Mutating a minibinder against a bacterial hexapeptide repeat transferase

Target, a bacterial transferase hexapeptide repeat containing protein: MNGAPKKTFKRSLMPITNCKIGFDVKIPQKELVNLYGCEIGDGTKIGSFVEVQKKAFIGKNVKLSSHSFVCEGVTIEDDVFIGHNVNFINDKFPRATMDGKMQTDSDWNVIPSRVKKGASIGTGSVIMCGITIGENSIIGAGSVVTKNVPDKEIWIGNPARFFKKI

Starting 74-residue minibinder: SKKEEFLRLLDEVEEAAESVNYSEIREAGKKIFGMLGITPKEFEILLSAFGDMEEFAEMILHNFSEEFAEKMFS

A model of the two together, with the target as the first chain:
Amino acid sequence: MNGAPKKTFKRSLMPITNCKIGFDVKIPQKELVNLYGCEIGDGTKIGSFVEVQKKAFIGKNVKLSSHSFVCEGVTIEDDVFIGHNVNFINDKFPRATMDGKMQTDSDWNVIPSRVKKGASIGTGSVIMCGITIGENSIIGAGSVVTKNVPDKEIWIGNPARFFKKI
Amino acid sequence: SKKEEFLRLLDEVEEAAESVNYSEIREAGKKIFGMLGITPKEFEILLSAFGDMEEFAEMILHNFSEEFAEKMFS
């Protein structure tokens, strides 16, 4: 360390590293996010305590609300709304390796989820790996999405089930 | 026109959200979803699946655009 004293503002604990960040992206608390190896489209807003992992793609005019976790390779298309504490799951999670490295032959594949244009995902939802959430669909808060959601459908619950088509 | 009514209702949600008027967010939201085929009873179920009225308003304003209204009601 070069020995410099702590000066004006302390160093960021959750940096932005190796990202392509579009025009007019708003990250009001830049020191409270963890974004790396990802792409963020124009006009997108990112709340505090959000993590977006490498190879993830966030489109234009997305709202990615606080405490949400976007795992490796996930695609969130334009105009998507993501509520607070929404979590995308993949097999690389530590839980999948609880017995050490025995999950290597579990046929683990990174099949990232895709959230299509204009969809909404309510606060506290969990999206299982390999899920496609259709255009303009709506996922109610606290849902656990275990199956693909068709375009323009509203799904709610744990596990999430069809409620209505719009 | 239905498109004009839908867009006016979006403006009502935005104004109600800015003034933190939860009852107006709810009423405008109910009309918006009614135009999308959601009955009042179904709306109450849907509303109960969202955490708070500010999140609900943000969801409406973010996902229901003029482009959406043109596609839905043209």

All structures and binding outcomes here are computational predictions, and none has been measured.

1. The starting design served as the template for a candidate carrying F33V, I38E, E42D and I45L. Binder Phe33 had packed on target Ile138, Ile38 on Lys164 and Ile45 on Phe163, while Glu42 touched Phe163 and formed a salt bridge with Lys164. Scoring suggested much poorer binding, and the template was kept. No reliable pose emerged. Reduced hydrophobic contact and a shorter acid may both have contributed.

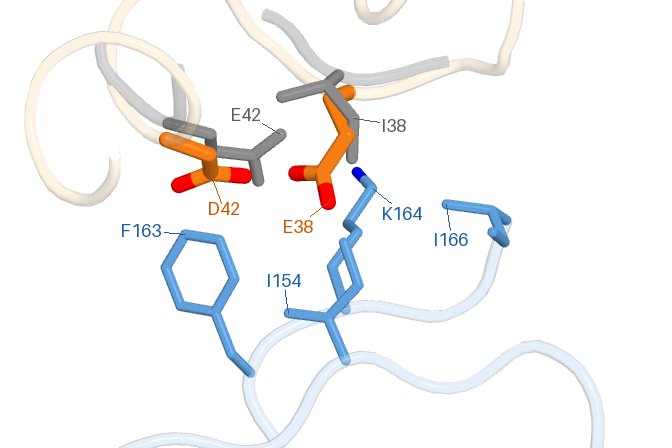
I38E and E42D laid onto the template's pose near target Phe163 and Lys164, with old side chains gray, new ones orange and target residues blue. These views use one predicted model apiece and draw its polar contacts as dashes; the description keeps to bonds found in a majority of the models.

2. F68K replaced a binder ring that rested on target Asn136. The complex was predicted to be less stable, and the mutation was dropped. Lys68 hydrogen-bonded to Asn136, but binder Leu46, Ala49 and Phe50 lost their packing on target Ile154, Ile156 and Ile138. The ring may have helped seat the binder as a whole.

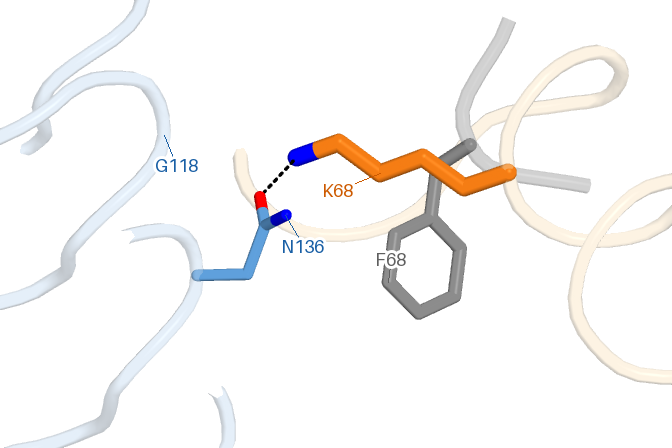
F68K beside target Gly118 and Asn136.

3. F68D put a short acid in place of the same ring on target Asn136. By the model's reckoning, this candidate bound far more weakly than the template. It could not be placed with confidence, perhaps because aspartate offered little packing surface.

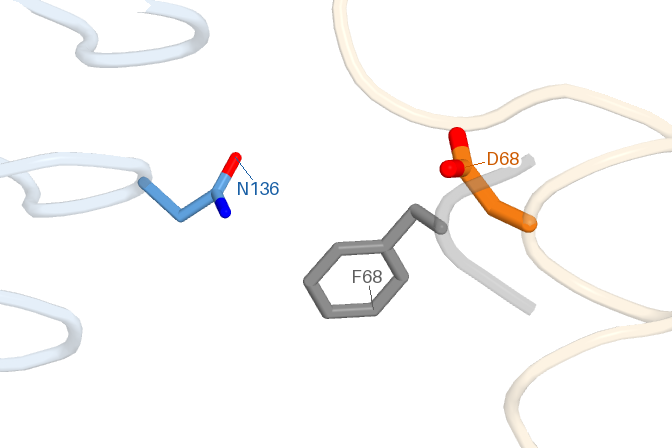
F68D beside target Asn136.

4. F68I exchanged that ring for a branched hydrophobic side chain. Scoring pointed to much poorer binding, again without a dependable pose. Since lysine, aspartate and isoleucine all fell short, the position probably needed phenylalanine's size or flat shape, beyond hydrophobicity alone. Phe68 stayed.

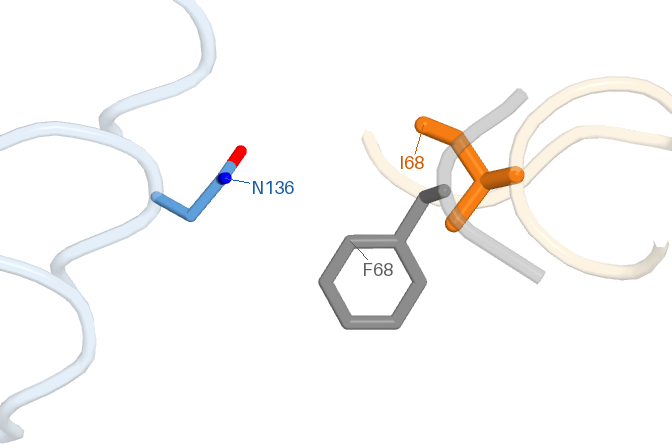
F68I beside target Asn136.

5. The next candidate combined E44K, A49S, F50A and H62K. Binder Glu44 had no steady contact, Ala49 touched target Ile156 and the Ala141 backbone, and Phe50 packed on Ile138. His62 lay against target Val62, Lys63 and Phe81 and hydrogen-bonded to nearby backbone. The modelled complex was far less stable, and the set was discarded. Its pose was uncertain, though removing two rings and bringing a lysine near target Lys63 were plausible costs.

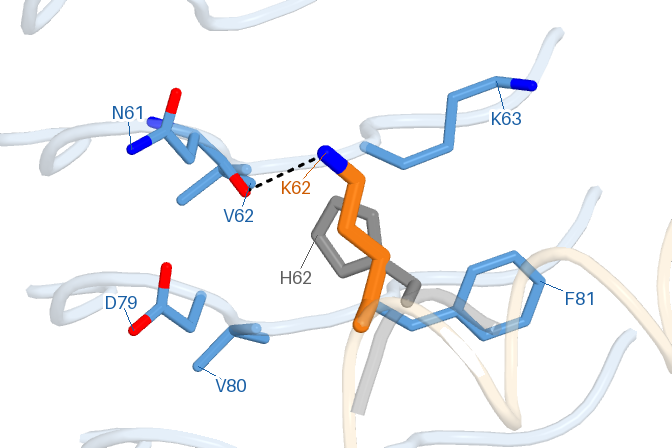
H62K among target Asn61, Val62, Lys63 and Phe81.

6. F33T, L36N, F50N and N63Q came together. Binder Phe33 and Phe50 had covered target Ile138, Leu36 had packed on Ile166, and Asn63 had hydrogen-bonded to Ser120. The model judged this a much weaker binder than the template, which stood. No convincing arrangement was found, possibly because polar side chains made poor partners for the two isoleucines.

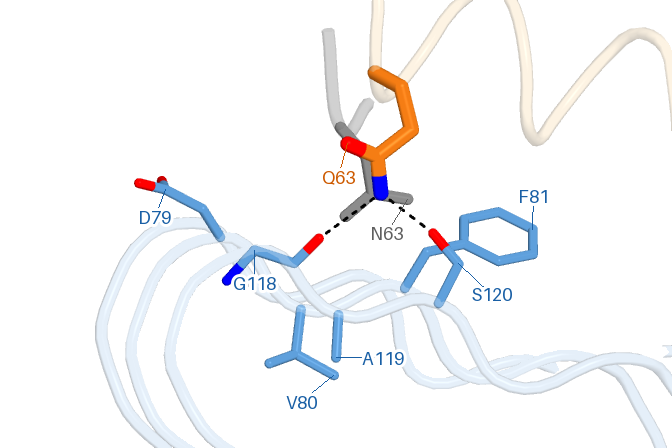
N63Q near target Gly118, Ala119 and Ser120.

7. E55I removed a binder glutamate that packed on target Phe81 and Thr123 and hydrogen-bonded to the threonine's side chain and backbone. Scoring suggested poorer binding, so Glu55 was retained. The pose was unreliable, but isoleucine's inability to make those hydrogen bonds was a likely reason.

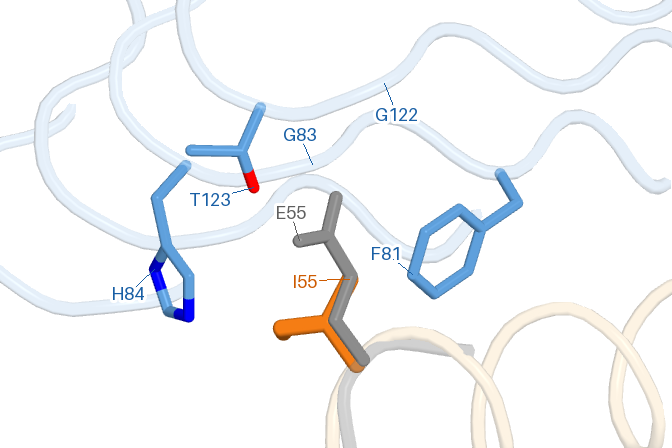
E55I near target Phe81 and Thr123.

8. This candidate carried E42L, F50H, F64M and F68H. Binder Glu42 had paired with target Lys164 and touched Phe163, Phe50 had packed on Ile138, Phe64 had grazed Ile138, and Phe68 had rested on Asn136. Predicted stability fell sharply, and the mutations were abandoned. With no trustworthy pose, the loss of the salt bridge could not be separated from that of three phenylalanines.

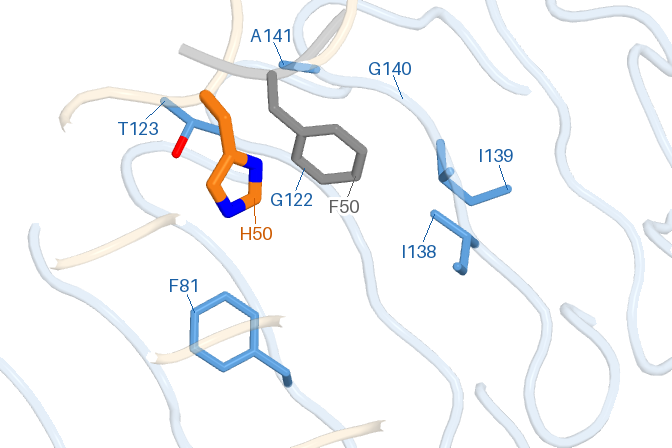
F50H near target Gly122, Ile138 and Gly140.

9. V13L enlarged a residue in the binder's first helix that had no steady target contact. By the model's reckoning, the candidate was a stronger binder, and it became the template. Leu13 also stayed clear of the target, but binder Asn63 gained hydrogen bonds to the backbone of target Asp79, Gly118 and Ala119. Any effect was presumably indirect, perhaps through packing within the binder.

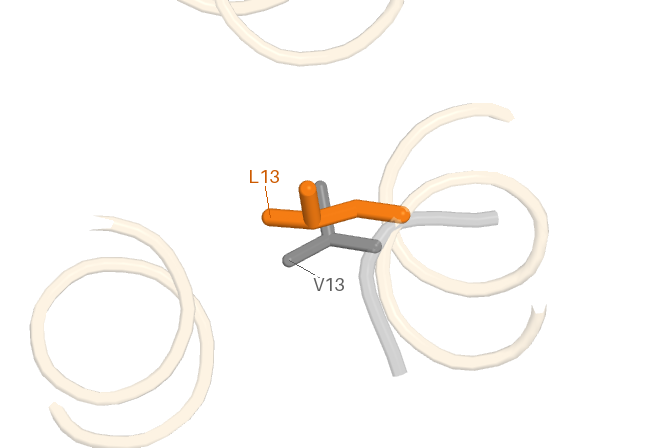
V13L, with no target residue close enough to be drawn.

10. E55R, M59L, H62F and F68L were combined. Binder Glu55, Met59 and His62 had all touched target Phe81, with Glu55 also bonding to Thr123, Met59 meeting Ser120, and His62 bonding to the Asn61 and Val80 backbone. Phe68 had packed on Asn136. Scoring indicated much poorer binding, and the template was unchanged. The candidate had no confident placement. It had given up polar partners around Phe81 as well as the Phe68 ring, and either may have mattered.

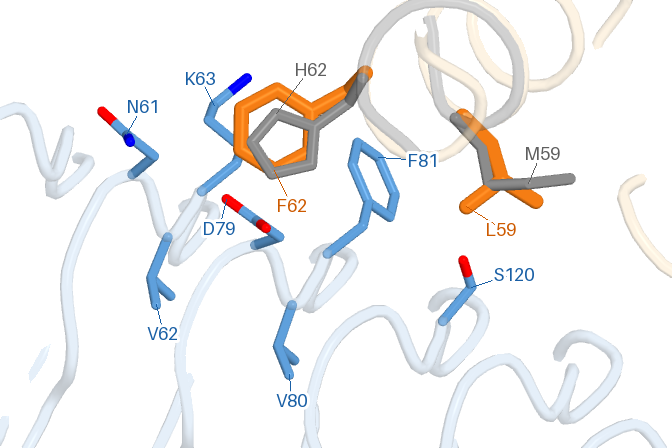
H62F and M59L laid onto the template's pose near target Lys63, Phe81 and Ser120.

11. I38L altered the branching of a binder loop residue that packed on target Lys164. Following this mutation, the complex was predicted to be more stable, and the candidate became the template. Leu38 reached target Ile154 as well as Lys164, binder Gly37 regained a backbone hydrogen bond to Lys164, and binder Lys71 no longer sat near the like charge of target Lys117. Branching farther from the backbone probably let the loop fit more closely.

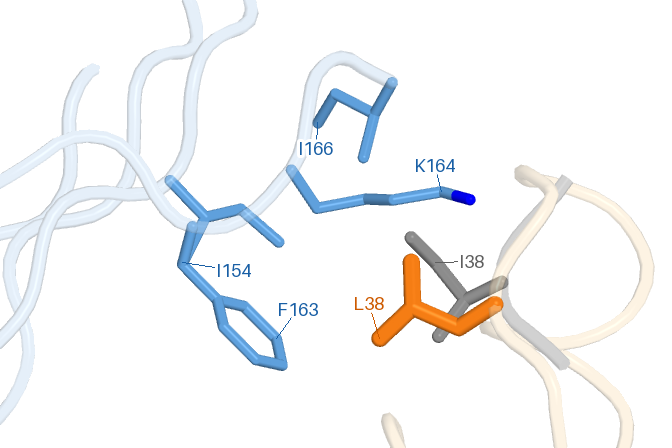
I38L near target Ile154 and Lys164.

12. L36Y, E42A, I45M and A49K changed binder residues that had touched target Ile166, Lys164, Phe163 and Ile156, respectively. The model rated this candidate far weaker than the template, and it was set aside. No pose was convincing. Losing the salt bridge and placing a long, charged residue beside Ile156 were possible causes.

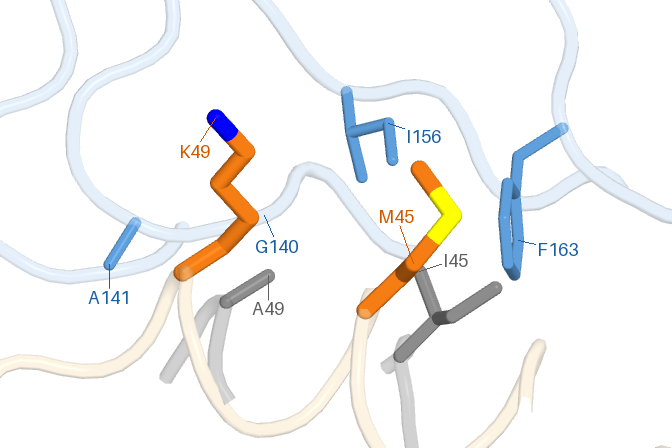
A49K and I45M near target Ala141, Ile156 and Phe163.

13. F33H, I45V, L46R and E58L followed. Binder Phe33, Ile45 and Leu46 had packed on target Ile138, Phe163 and Ile154, while Glu58 had touched Phe81 and formed a salt bridge with Lys63. Scoring suggested much poorer binding, so none was kept. The pose was unresolved, although an arginine facing hydrophobic Ile154 seemed one likely burden among several.

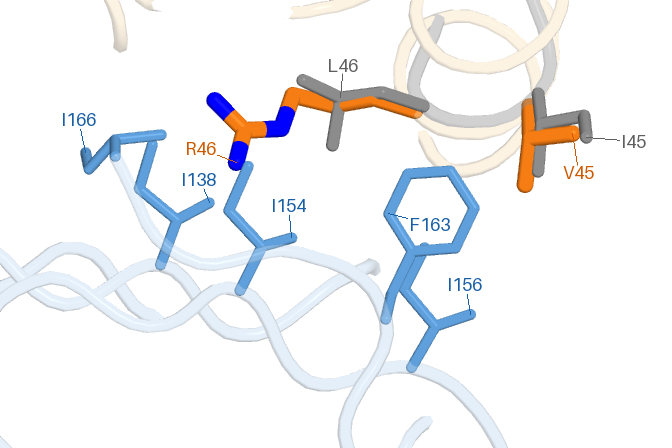
L46R and I45V laid onto the template's pose near target Ile154 and Phe163.

14. L36F, F50W, E58W and N63R introduced larger side chains. Binder Leu36 had touched target Ile166, Phe50 had covered Gly122, Ile138 and Gly140, Glu58 had met Lys63 and Phe81, and Asn63 had bonded to Ser120 and neighboring backbone. The complex was computed to be less stable, and the template stood. Phe36 kept its partner, Trp50 spread toward Phe81, and Arg63 bonded to Gly118, Ser120 and Asn136. Trp58, however, only brushed Phe81 and lost the salt bridge. The added bulk apparently did not repay the lost polar contacts, though no single mutation could be blamed.

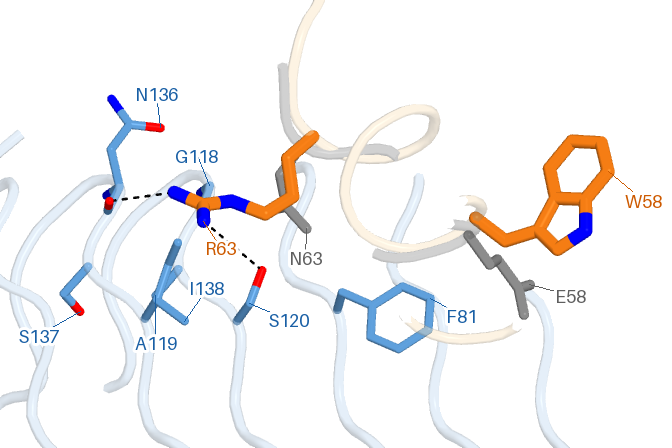
N63R and E58W near target Phe81, Ser120 and Asn136.

15. A49M lengthened the binder residue that packed on target Ile156 and made a backbone-to-backbone hydrogen bond with Ala141. By the model's reckoning, it was a weaker binder, and it was not adopted. Met49 kept both interactions, so the contacts did not explain the decline. Space for a long side chain may have been limited.

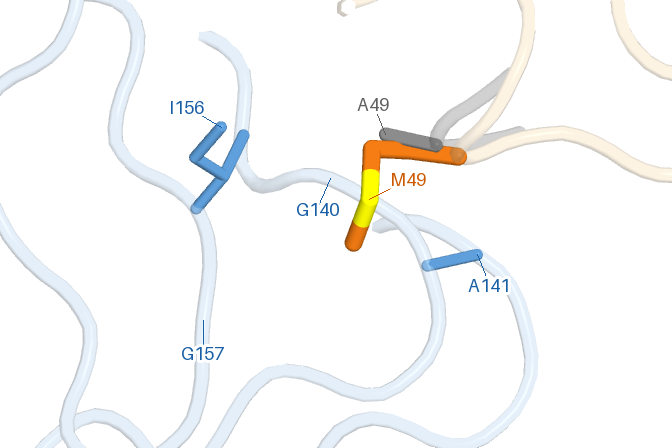
A49M near target Ala141 and Ile156.

16. N63F replaced the binder amide that hydrogen-bonded to target Ser120 and the backbone of Asp79, Gly118 and Ala119. Scoring suggested far poorer binding, and Asn63 stayed. Phe63 packed on Asn136 and Ile138 but made none of those bonds. Binder His62, Glu67 and Phe68 also lost contacts with target Val62, Lys117 and Asn136. The polar network probably helped hold this region in place.

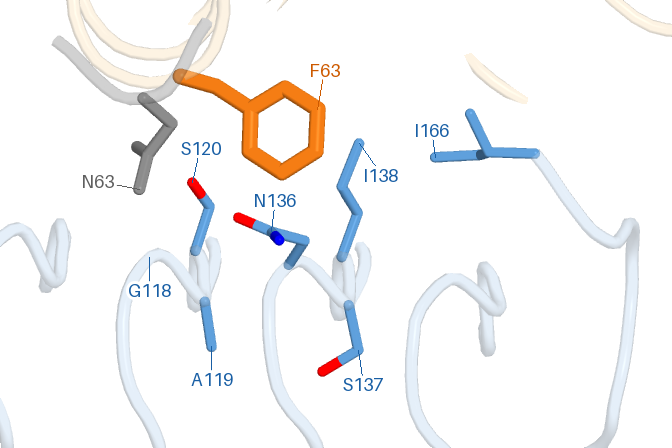
N63F near target Ser120, Asn136 and Ile138.

17. L13V, P40K, A49V and M72K were combined, the first undoing the earlier V13L. Binder Leu13 and Pro40 had no steady contacts, Ala49 met target Ala141 and Ile156, and Met72 grazed Lys152 and Ile166. The predicted complex was more stable, and this candidate became the template. Val49 kept alanine's interactions and added packing on Gly140, while Val13 and Lys40 made no steady contact and Lys72 only skimmed Ile166. Binder Met59 gained packing on Ile138, and His62 and Asn63 rearranged their contacts. Compact valine may have fitted where methionine had not, but its contribution was not isolated.

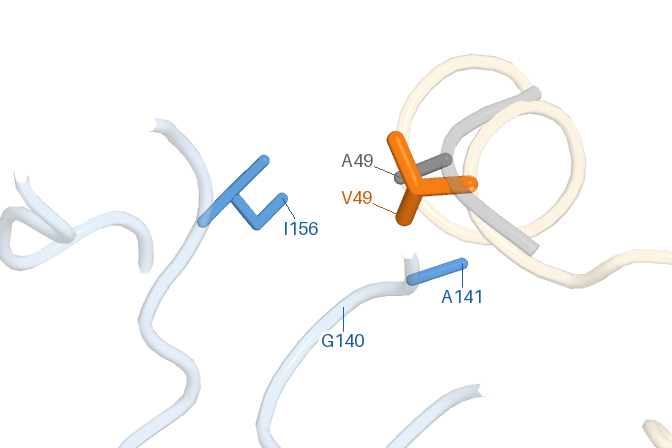
A49V near target Gly140, Ala141 and Ile156.

Candidate 17 was the best overall, with a confidently modelled interface and far better predicted binding than the start. It retained I38L, P40K, A49V and M72K.

Final design: SKKEEFLRLLDEVEEAAESVNYSEIREAGKKIFGMLGLTKKEFEILLSVFGDMEEFAEMILHNFSEEFAEKKFS

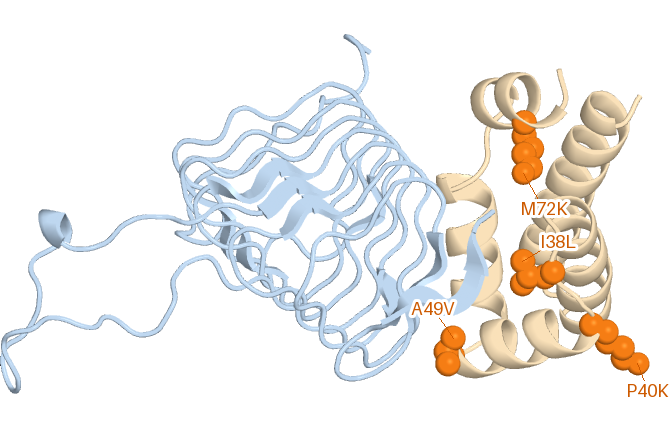
The final complex, with the target pale blue, the binder pale orange and side chains that differ from the start as orange spheres.

The predictions favored hydrophobic cover for the target's nonpolar strand and loop residues: binder Phe33, Phe50 and Met59 on Ile138, Leu38 and Leu46 on Ile154, Ile45 on Phe163, and Leu36 and Phe64 on Ile166. Position 49 suited a compact alanine or valine beside Ile156, with its backbone bonded to Ala141. Around this packing, the favored design placed Asn63 by target Ser120, Glu55 by Thr123, Glu42 by Lys164, Glu67 by Lys117, His62 and Glu58 on Phe81, and Phe68 on Asn136.

Single mutations gave the clearest predicted preferences: use leucine over isoleucine at 38, keep the ring at 68, and avoid methionine at 49 or hydrophobic replacements for the hydrogen bonds at 55 and 63. Putting polar or charged residues into the hydrophobic patch and removing the acid at 42 also appeared unfavorable, though that evidence came only from combined mutations.